# Side-chain edits in a minibinder against a cyanobacterial DUF1997 protein

The target was a DUF1997 domain-containing protein from Cyanobacteriota, possibly a single domain of it. Its site was a largely hydrophobic surface formed by helices, strands and adjoining loops, and the binder was a 64-residue miniprotein with two helices. All structures and binding outcomes described here came from computational prediction, and none was measured.

Target sequence: MQHFHVTQTLNINLPNEAIAIEHYLCQPQRLVQAITDCNRIQQLAPSHFRLRLRPLQFMMLRFEPVAELQVWTNSDGALQLRSLNCEIRGAEHLNRSFNLDLSGTLAPHRQERTTELLGKADLKVQLEIPPALQLVPEQILKTTGKAFLNGILLTIKSRLERQLIQDYRHWVGANQAGQTSLASSVGSLAS

Starting binder: RRRRSRRERLRFFMGAFLNVFMTAERLDELLETGSPGEREEWRRRLASAARHALEEAEELKRDD

Backbone model:
């Protein structure tokens, strides 16, 4: 049984918008849709989603990751994410012993002119290695295994830095344009 | 054709890594039921898959 653990952090600074990002983060359905392809998402419950990720392709082999995630917001406005189940279609032998545990947080810290988003993700993987992997030099296995897990976290980080922020700003604009009376009642006097 | 995009390099690496595990599991099955020739062929495939995955992993490191 092999265990792997990687951690990534994220720090995004953005100008304050008319609607605080905490209100955006309370919409886990929208957030998940912003960082993935909307046609590959199935909502199973208010905070529970099934994602079919884009296939991984190596020569003639095709692997299709499927993950179930729980995404919710704590009472203090921080977004929480936890994996519930993960499998890789096309790698059925690996799935027999494969266990992936991803958890993450994304917390806003509002200041006078900017908001800082602080994120942290932890990825733990357990699997029984096939006995034949003993024929592979241990350094190669460790190097490629670490790179694989970091690749997963860096993909998530990149989507948060680009697509979530873009969707948040779009959402603010749409809510101001369509909800002028709401915007005046919620935050116009706070400025 | 060169590996130009970081995203594309990552996709190739992840597939190559998963292939190492699949190749090793296939060799394990052949250790029980395969001929000596089949086992030797898949041993070579495992070595090649591992080297390929390492090469792809090194390509990922070039950014930072």

Each trial was made on, and compared with, the best design up to that point, called the parent sequence. Edits always refer to the binder.

## Helix 1 and the centre of the site

In trial 1, R6Q/M14Q underperformed the parent sequence in silico by a wide margin. Binder R6 had made no lasting contact, whereas M14 had rested against target L56, F148 and I152. The variant could not be placed reliably on the target, and this trial alone could not assign the loss to either edit.

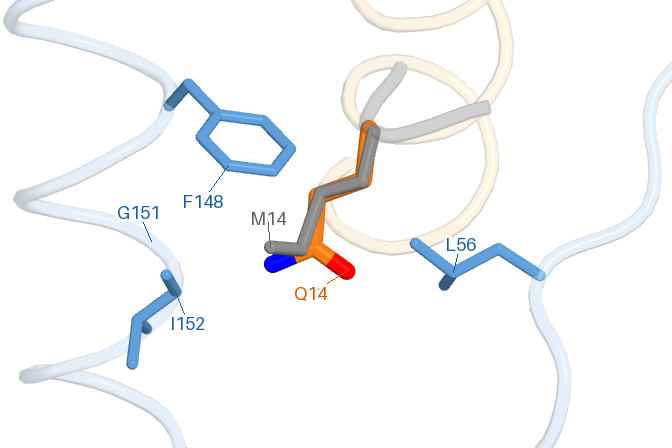
The M14Q edit with target L56, F148, G151 and I152, showing the old side chain in gray, the new one in orange and target residues in blue. Each close-up shows one of several predicted models, with close polar atoms joined by dashes; only those that persist from model to model count as bonds in the text.

F17W, in trial 2, also greatly underperformed in silico. Binder F17 had lain against target T144, G145 and F148, but no dependable binding mode emerged with tryptophan. The space over the target's glycine may have suited a phenyl ring while being too tight for an indole.

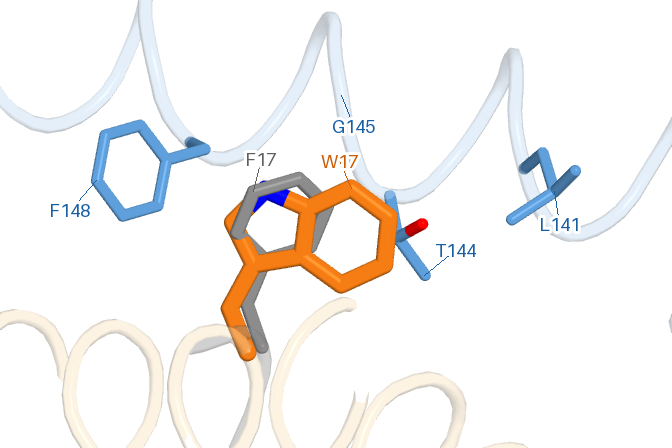
The F17W edit with target L141, T144, G145 and F148.

Trial 3 introduced E25P/H52M, which heavily underperformed in silico. Binder E25 had touched target H93 and P130, and H52, on helix 2, had touched target F58. The variant's position was uncertain. Proline lacks the amide hydrogen needed within a helix, making E25P the likelier cause, although it was not tested alone.

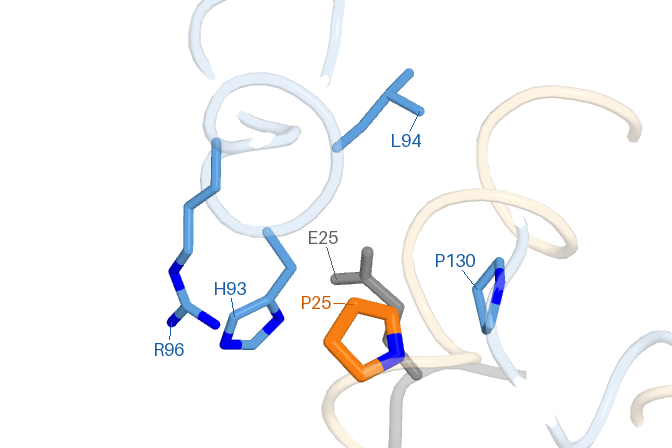
The E25P variant laid onto the earlier design's pose, with target H93, L94, R96 and P130.

With F13L/G15D, trial 4 roughly matched the parent sequence in silico and was not kept. Leucine retained the contacts of binder F13 with target A147 and F148 but lost T144. Binder G15 had grazed target F58 and F63, and the aspartate grazed L56 instead. New hydrophobic contacts from binder L10 and L18 may have offset losses at R11, M14 and F17.

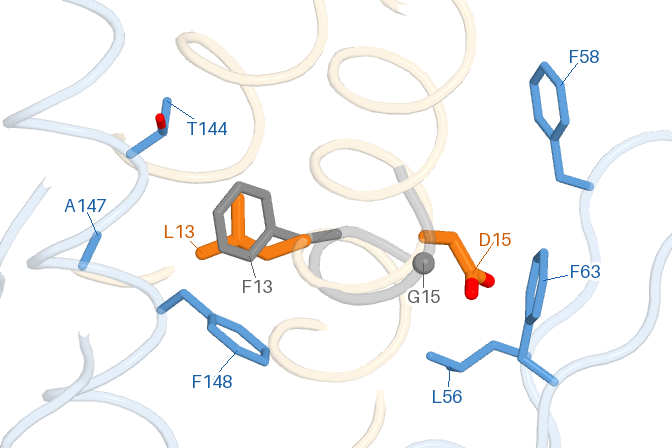
The F13L/G15D edits with target L56, F58, F63, T144, A147 and F148.

## The target's proline-rich edge and central patch

F12Y/D28N strongly underperformed in silico in trial 5. Binder F12 had only brushed target Q57, while D28 had met target P131 and A132 and hydrogen-bonded to the A132 backbone. Both edits were conservative, yet no reliable complex was predicted, and the earlier contacts did not reveal which mattered.

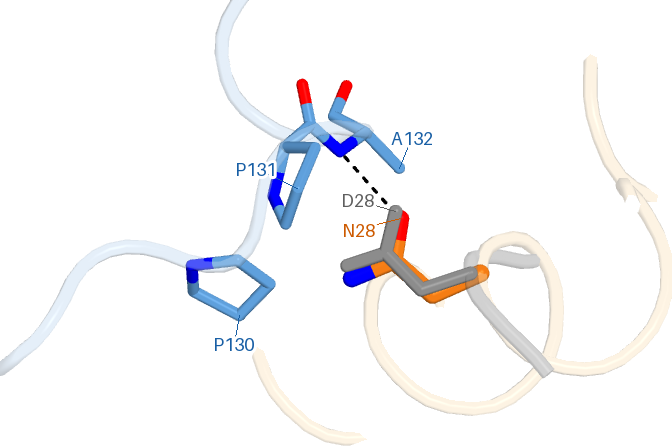
The D28N edit with target P130, P131 and A132.

In trial 6, M14V/D28W severely underperformed in silico. Valine is shorter than the methionine that had reached target L56, F148 and I152, and is less comfortable in a helix. Tryptophan replaced the small carboxylate bonded to target A132 with a bulky ring. Either could have accounted for the absence of a credible binding mode.

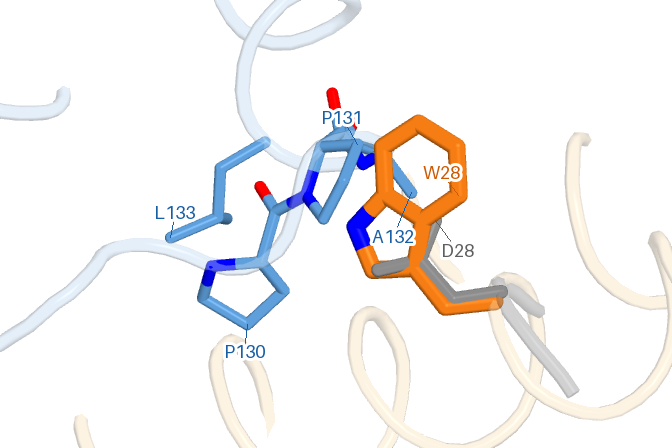
The D28W variant laid onto the earlier design's pose, with target P130, P131, A132 and L133.

Trial 7, F17M/D28F, likewise underperformed by far in silico. It removed both the binder's ring beside target G145 and F148 and its hydrogen-bonding side chain at target A132, and the variant had no well-defined placement. Every replacement of binder D28 so far had fared poorly, but always alongside another edit.

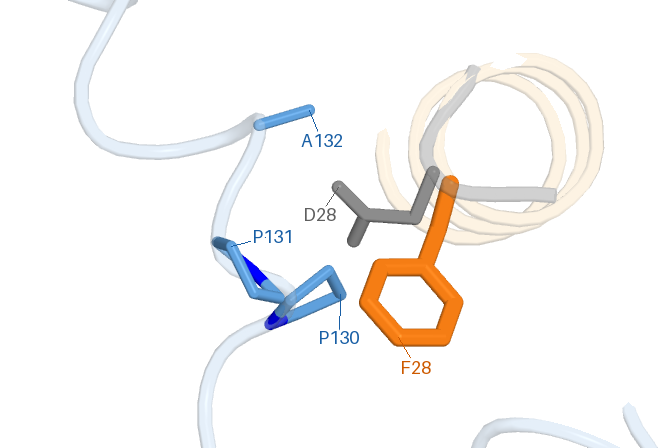
The D28F variant laid onto the earlier design's pose, with target P130, P131 and A132.

M14Q alone, in trial 8, performed on a par with the parent sequence in silico and was not adopted. Glutamine, similar to methionine in length, still reached target L56 and F148, although the I152 contact and the hydrogen bond from binder R11 to the target P55 backbone disappeared. The loss in trial 1 therefore pointed to R6Q or to the combination, which the contacts did not explain.

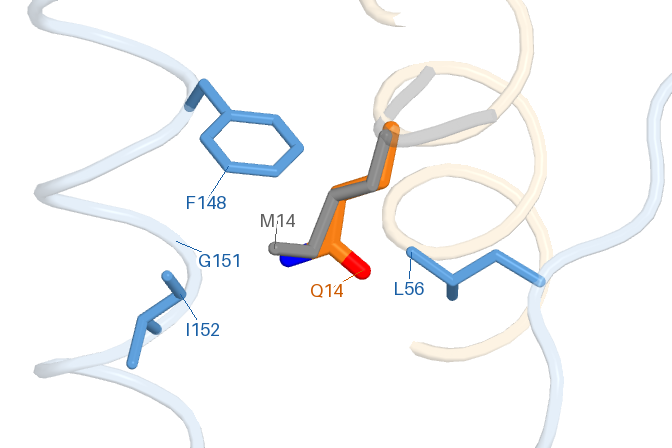
The single M14Q edit with target L56, F148, G151 and I152.

## The flanks of the site

In trial 9, R7Y/H52M outperformed the parent sequence in silico and replaced it. Binder R7 had sat near the like charge of target R162, whereas tyrosine lay against target D37 and hydrogen-bonded to it. Methionine kept the contact of binder H52 with target F58 and added target M59. Binder R11 also gained contact with target R54, and binder F12 with target F58. Relief of repulsion and better packing were both plausible contributors, but the edits were not separated.

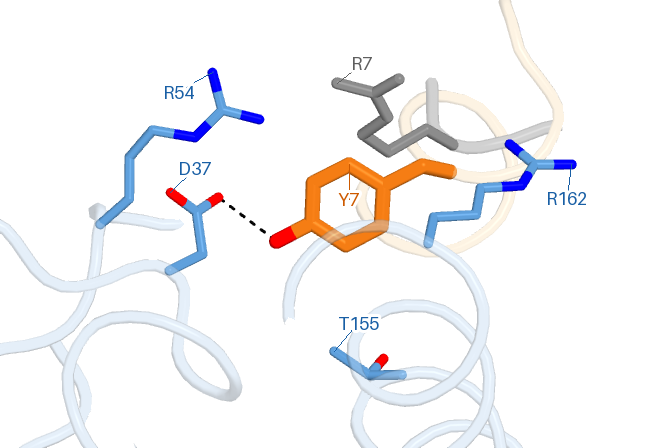
The R7Y edit with target D37, R54, T155 and R162.

Against this new parent sequence, F21V/A53L underperformed sharply in silico in trial 10. Binder F21 had reached target L94, L127 and P130, while A53 had only skimmed target T144. No trustworthy complex was obtained. Valine may have left a hydrophobic gap, or leucine may have crowded helix 2.

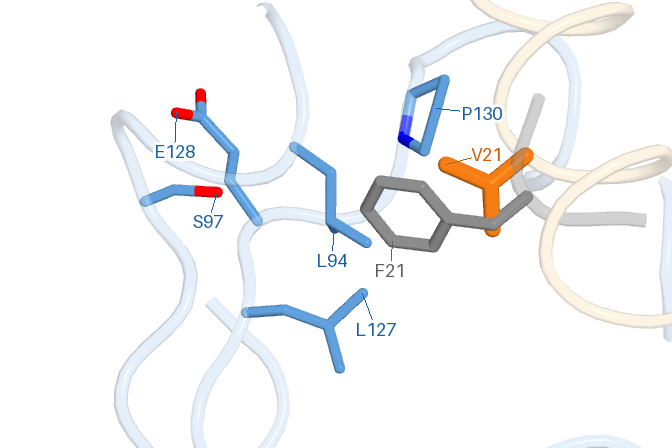
The F21V edit with target L94, S97, L127, E128 and P130.

Trial 11 tested A16W/R43I, which greatly underperformed in silico. Tryptophan touched target F58, as binder A16 had, while isoleucine lost the slight contact of binder R43 with target L135. Despite some new contacts elsewhere, binder F13 lost target A147, and binder F17 lost target T144 and G145. The larger ring may have displaced helix 1, although its effect was not isolated.

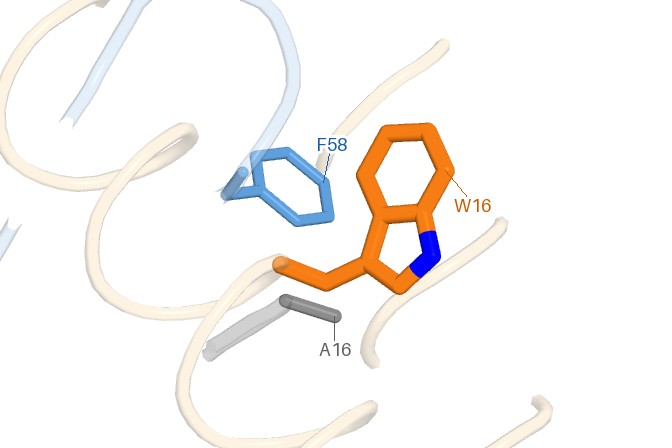
The A16W edit with target F58.

E25Y outperformed the parent sequence in silico in trial 12 and was carried forward. Binder E25 had contacted target H93 and P130 and hydrogen-bonded to H93. Tyrosine gave up that bond but kept both neighbours and added target L94, while binder A24 lost touch with target A132. An aromatic ring apparently covered this partly hydrophobic flank better than a carboxylate.

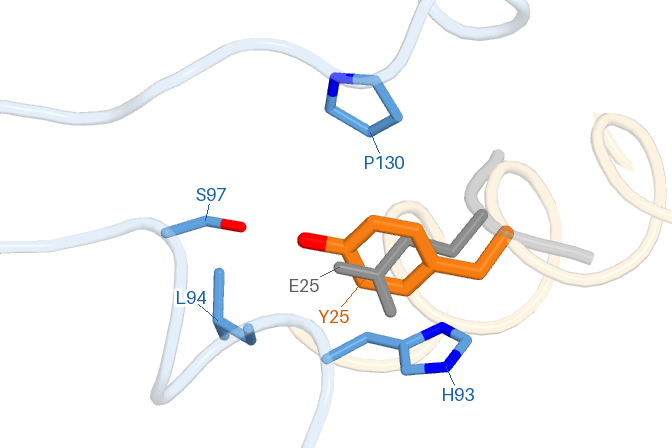
The E25Y edit with target H93, L94, S97 and P130.

## The strand-facing surface and the binder's periphery

In trial 13, M22P underperformed the updated parent sequence in silico by a large margin. Binder M22 had nestled against target L61, F63 and A91, and the variant could not be positioned with confidence. Proline probably both removed this packing and distorted helix 1.

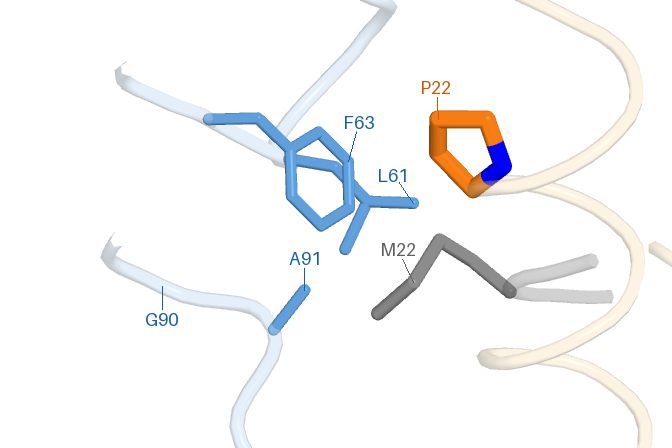
The M22P edit with target L61, F63, G90 and A91.

L30A plainly underperformed in silico in trial 14. Neither leucine nor alanine made sustained contact with the target, but binder R43 and L46 both lost target L135. Binder L30 may have acted indirectly, by holding helix 2 in place.

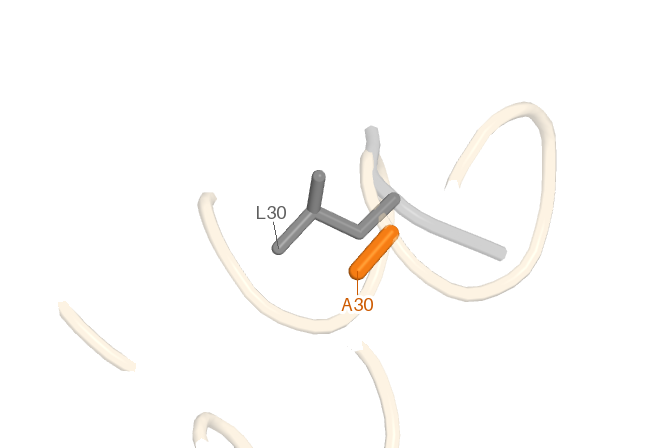
The L30A edit, with no target residue close enough to be drawn.

Trial 15, R3P, was about level with the parent sequence in silico and was not retained. Neither side chain engaged the target consistently. The position lay in the binder's N-terminal loop, where proline presumably had no helix to disrupt.

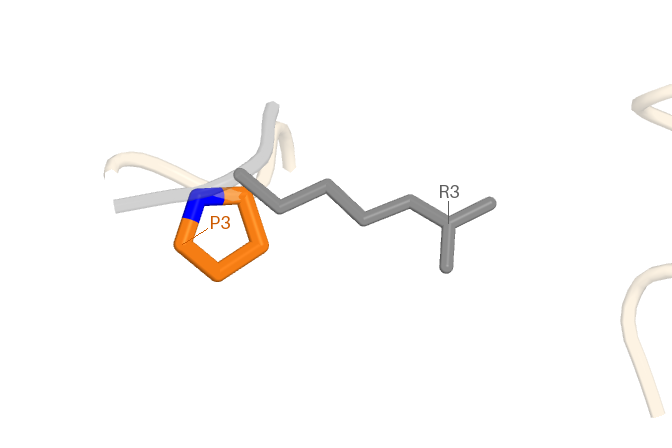
The R3P edit, with no target residue near enough to be shown.

G15D alone, in trial 16, heavily underperformed in silico. Binder G15 had lightly touched target L56, F58 and F63, whereas aspartate found no steady partner. Contacts rearranged, and binder R11 lost target R54, L56 and its bond to the P55 backbone. A charge probably suited this close hydrophobic approach poorly, but its tolerance in trial 4, with F13L and an earlier parent sequence, suggested that the cost depended on context.

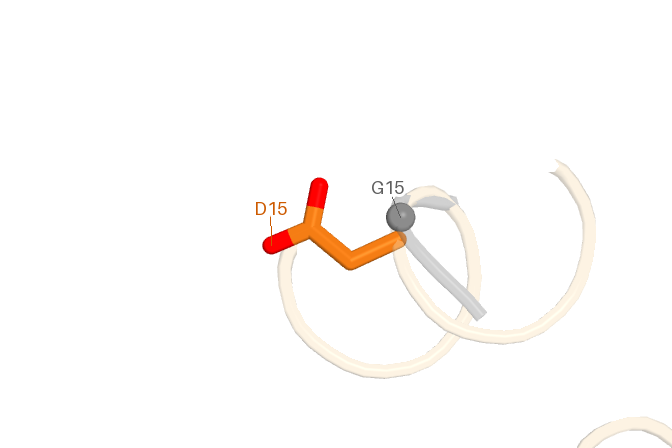
The G15D edit with the old binder laid onto the new pose and no target residue close enough to be drawn.

In trial 17, L18F strongly underperformed in silico. Binder L18 had fitted among target F63, I88 and F148. Phenylalanine kept F63 and gained L56 but lost the other two, and binder R11 again lost its bond to target P55. The rigid ring seemed to shift the binder instead of filling the leucine's space.

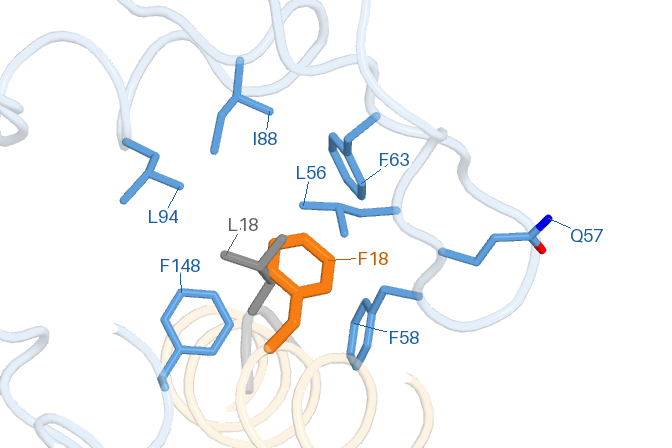
The L18F edit with target L56, Q57, F58, F63, I88, L94 and F148.

A50S, in trial 18, neither outperformed nor underperformed appreciably in silico, and the parent sequence was kept. Serine touched target V136 just as binder A50 had, so the added hydroxyl appeared to be accommodated without benefit.

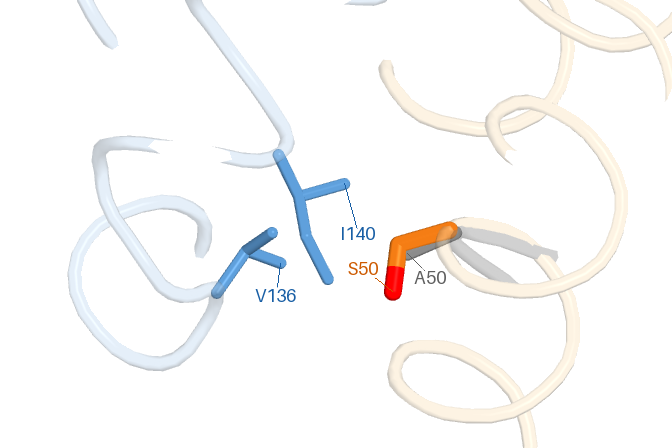
The A50S edit with target V136 and I140.

## The interface as a whole

The best design carried R7Y/E25Y/H52M. It far outperformed the starting binder in silico, and its interface was predicted with confidence.

Final binder: RRRRSRYERLRFFMGAFLNVFMTAYRLDELLETGSPGEREEWRRRLASAARMALEEAEELKRDD

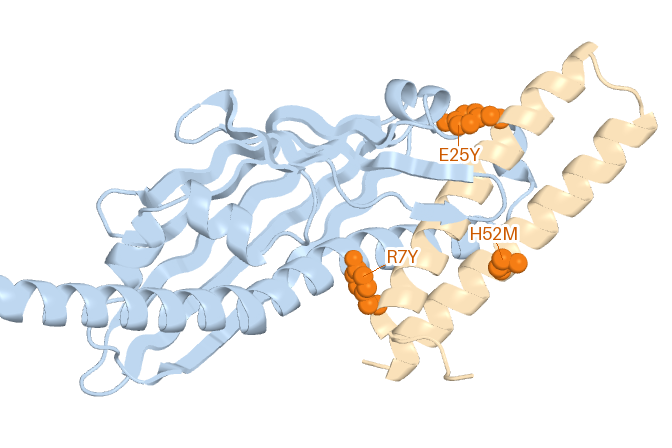
The final complex, with the target in pale blue, the binder in pale orange and the side chains that differ from the start as orange spheres.

The predictions favored a hydrophobic helix 1 with closely fitted side chains. Binder F13, M14, F17 and L18 surrounded target F148, F21 reached target L94 and L127, and M22 covered target L61 and F63. Phenylalanine was preferred to tryptophan at binder position 17, and leucine to phenylalanine at 18, whereas 14 tolerated glutamine. On helix 2, binder L46, L54 and a small residue at 50 covered the target's surface from L135 to T144.

At the flanks, the predictions favored tyrosine at binder position 25, against target H93, L94 and P130. They also favored, as a pair, tyrosine at 7, bonded to target D37, and methionine at 52, beside target F58. Keeping binder D28 and R11, with their hydrogen bonds to the target backbone, appeared prudent, although neither was tested alone.

The predictions argued against proline within helix 1, extra bulk in the core, aspartate at binder position 15 in the improved design, and trimming binder L30, which mattered despite having no steady contact with the target.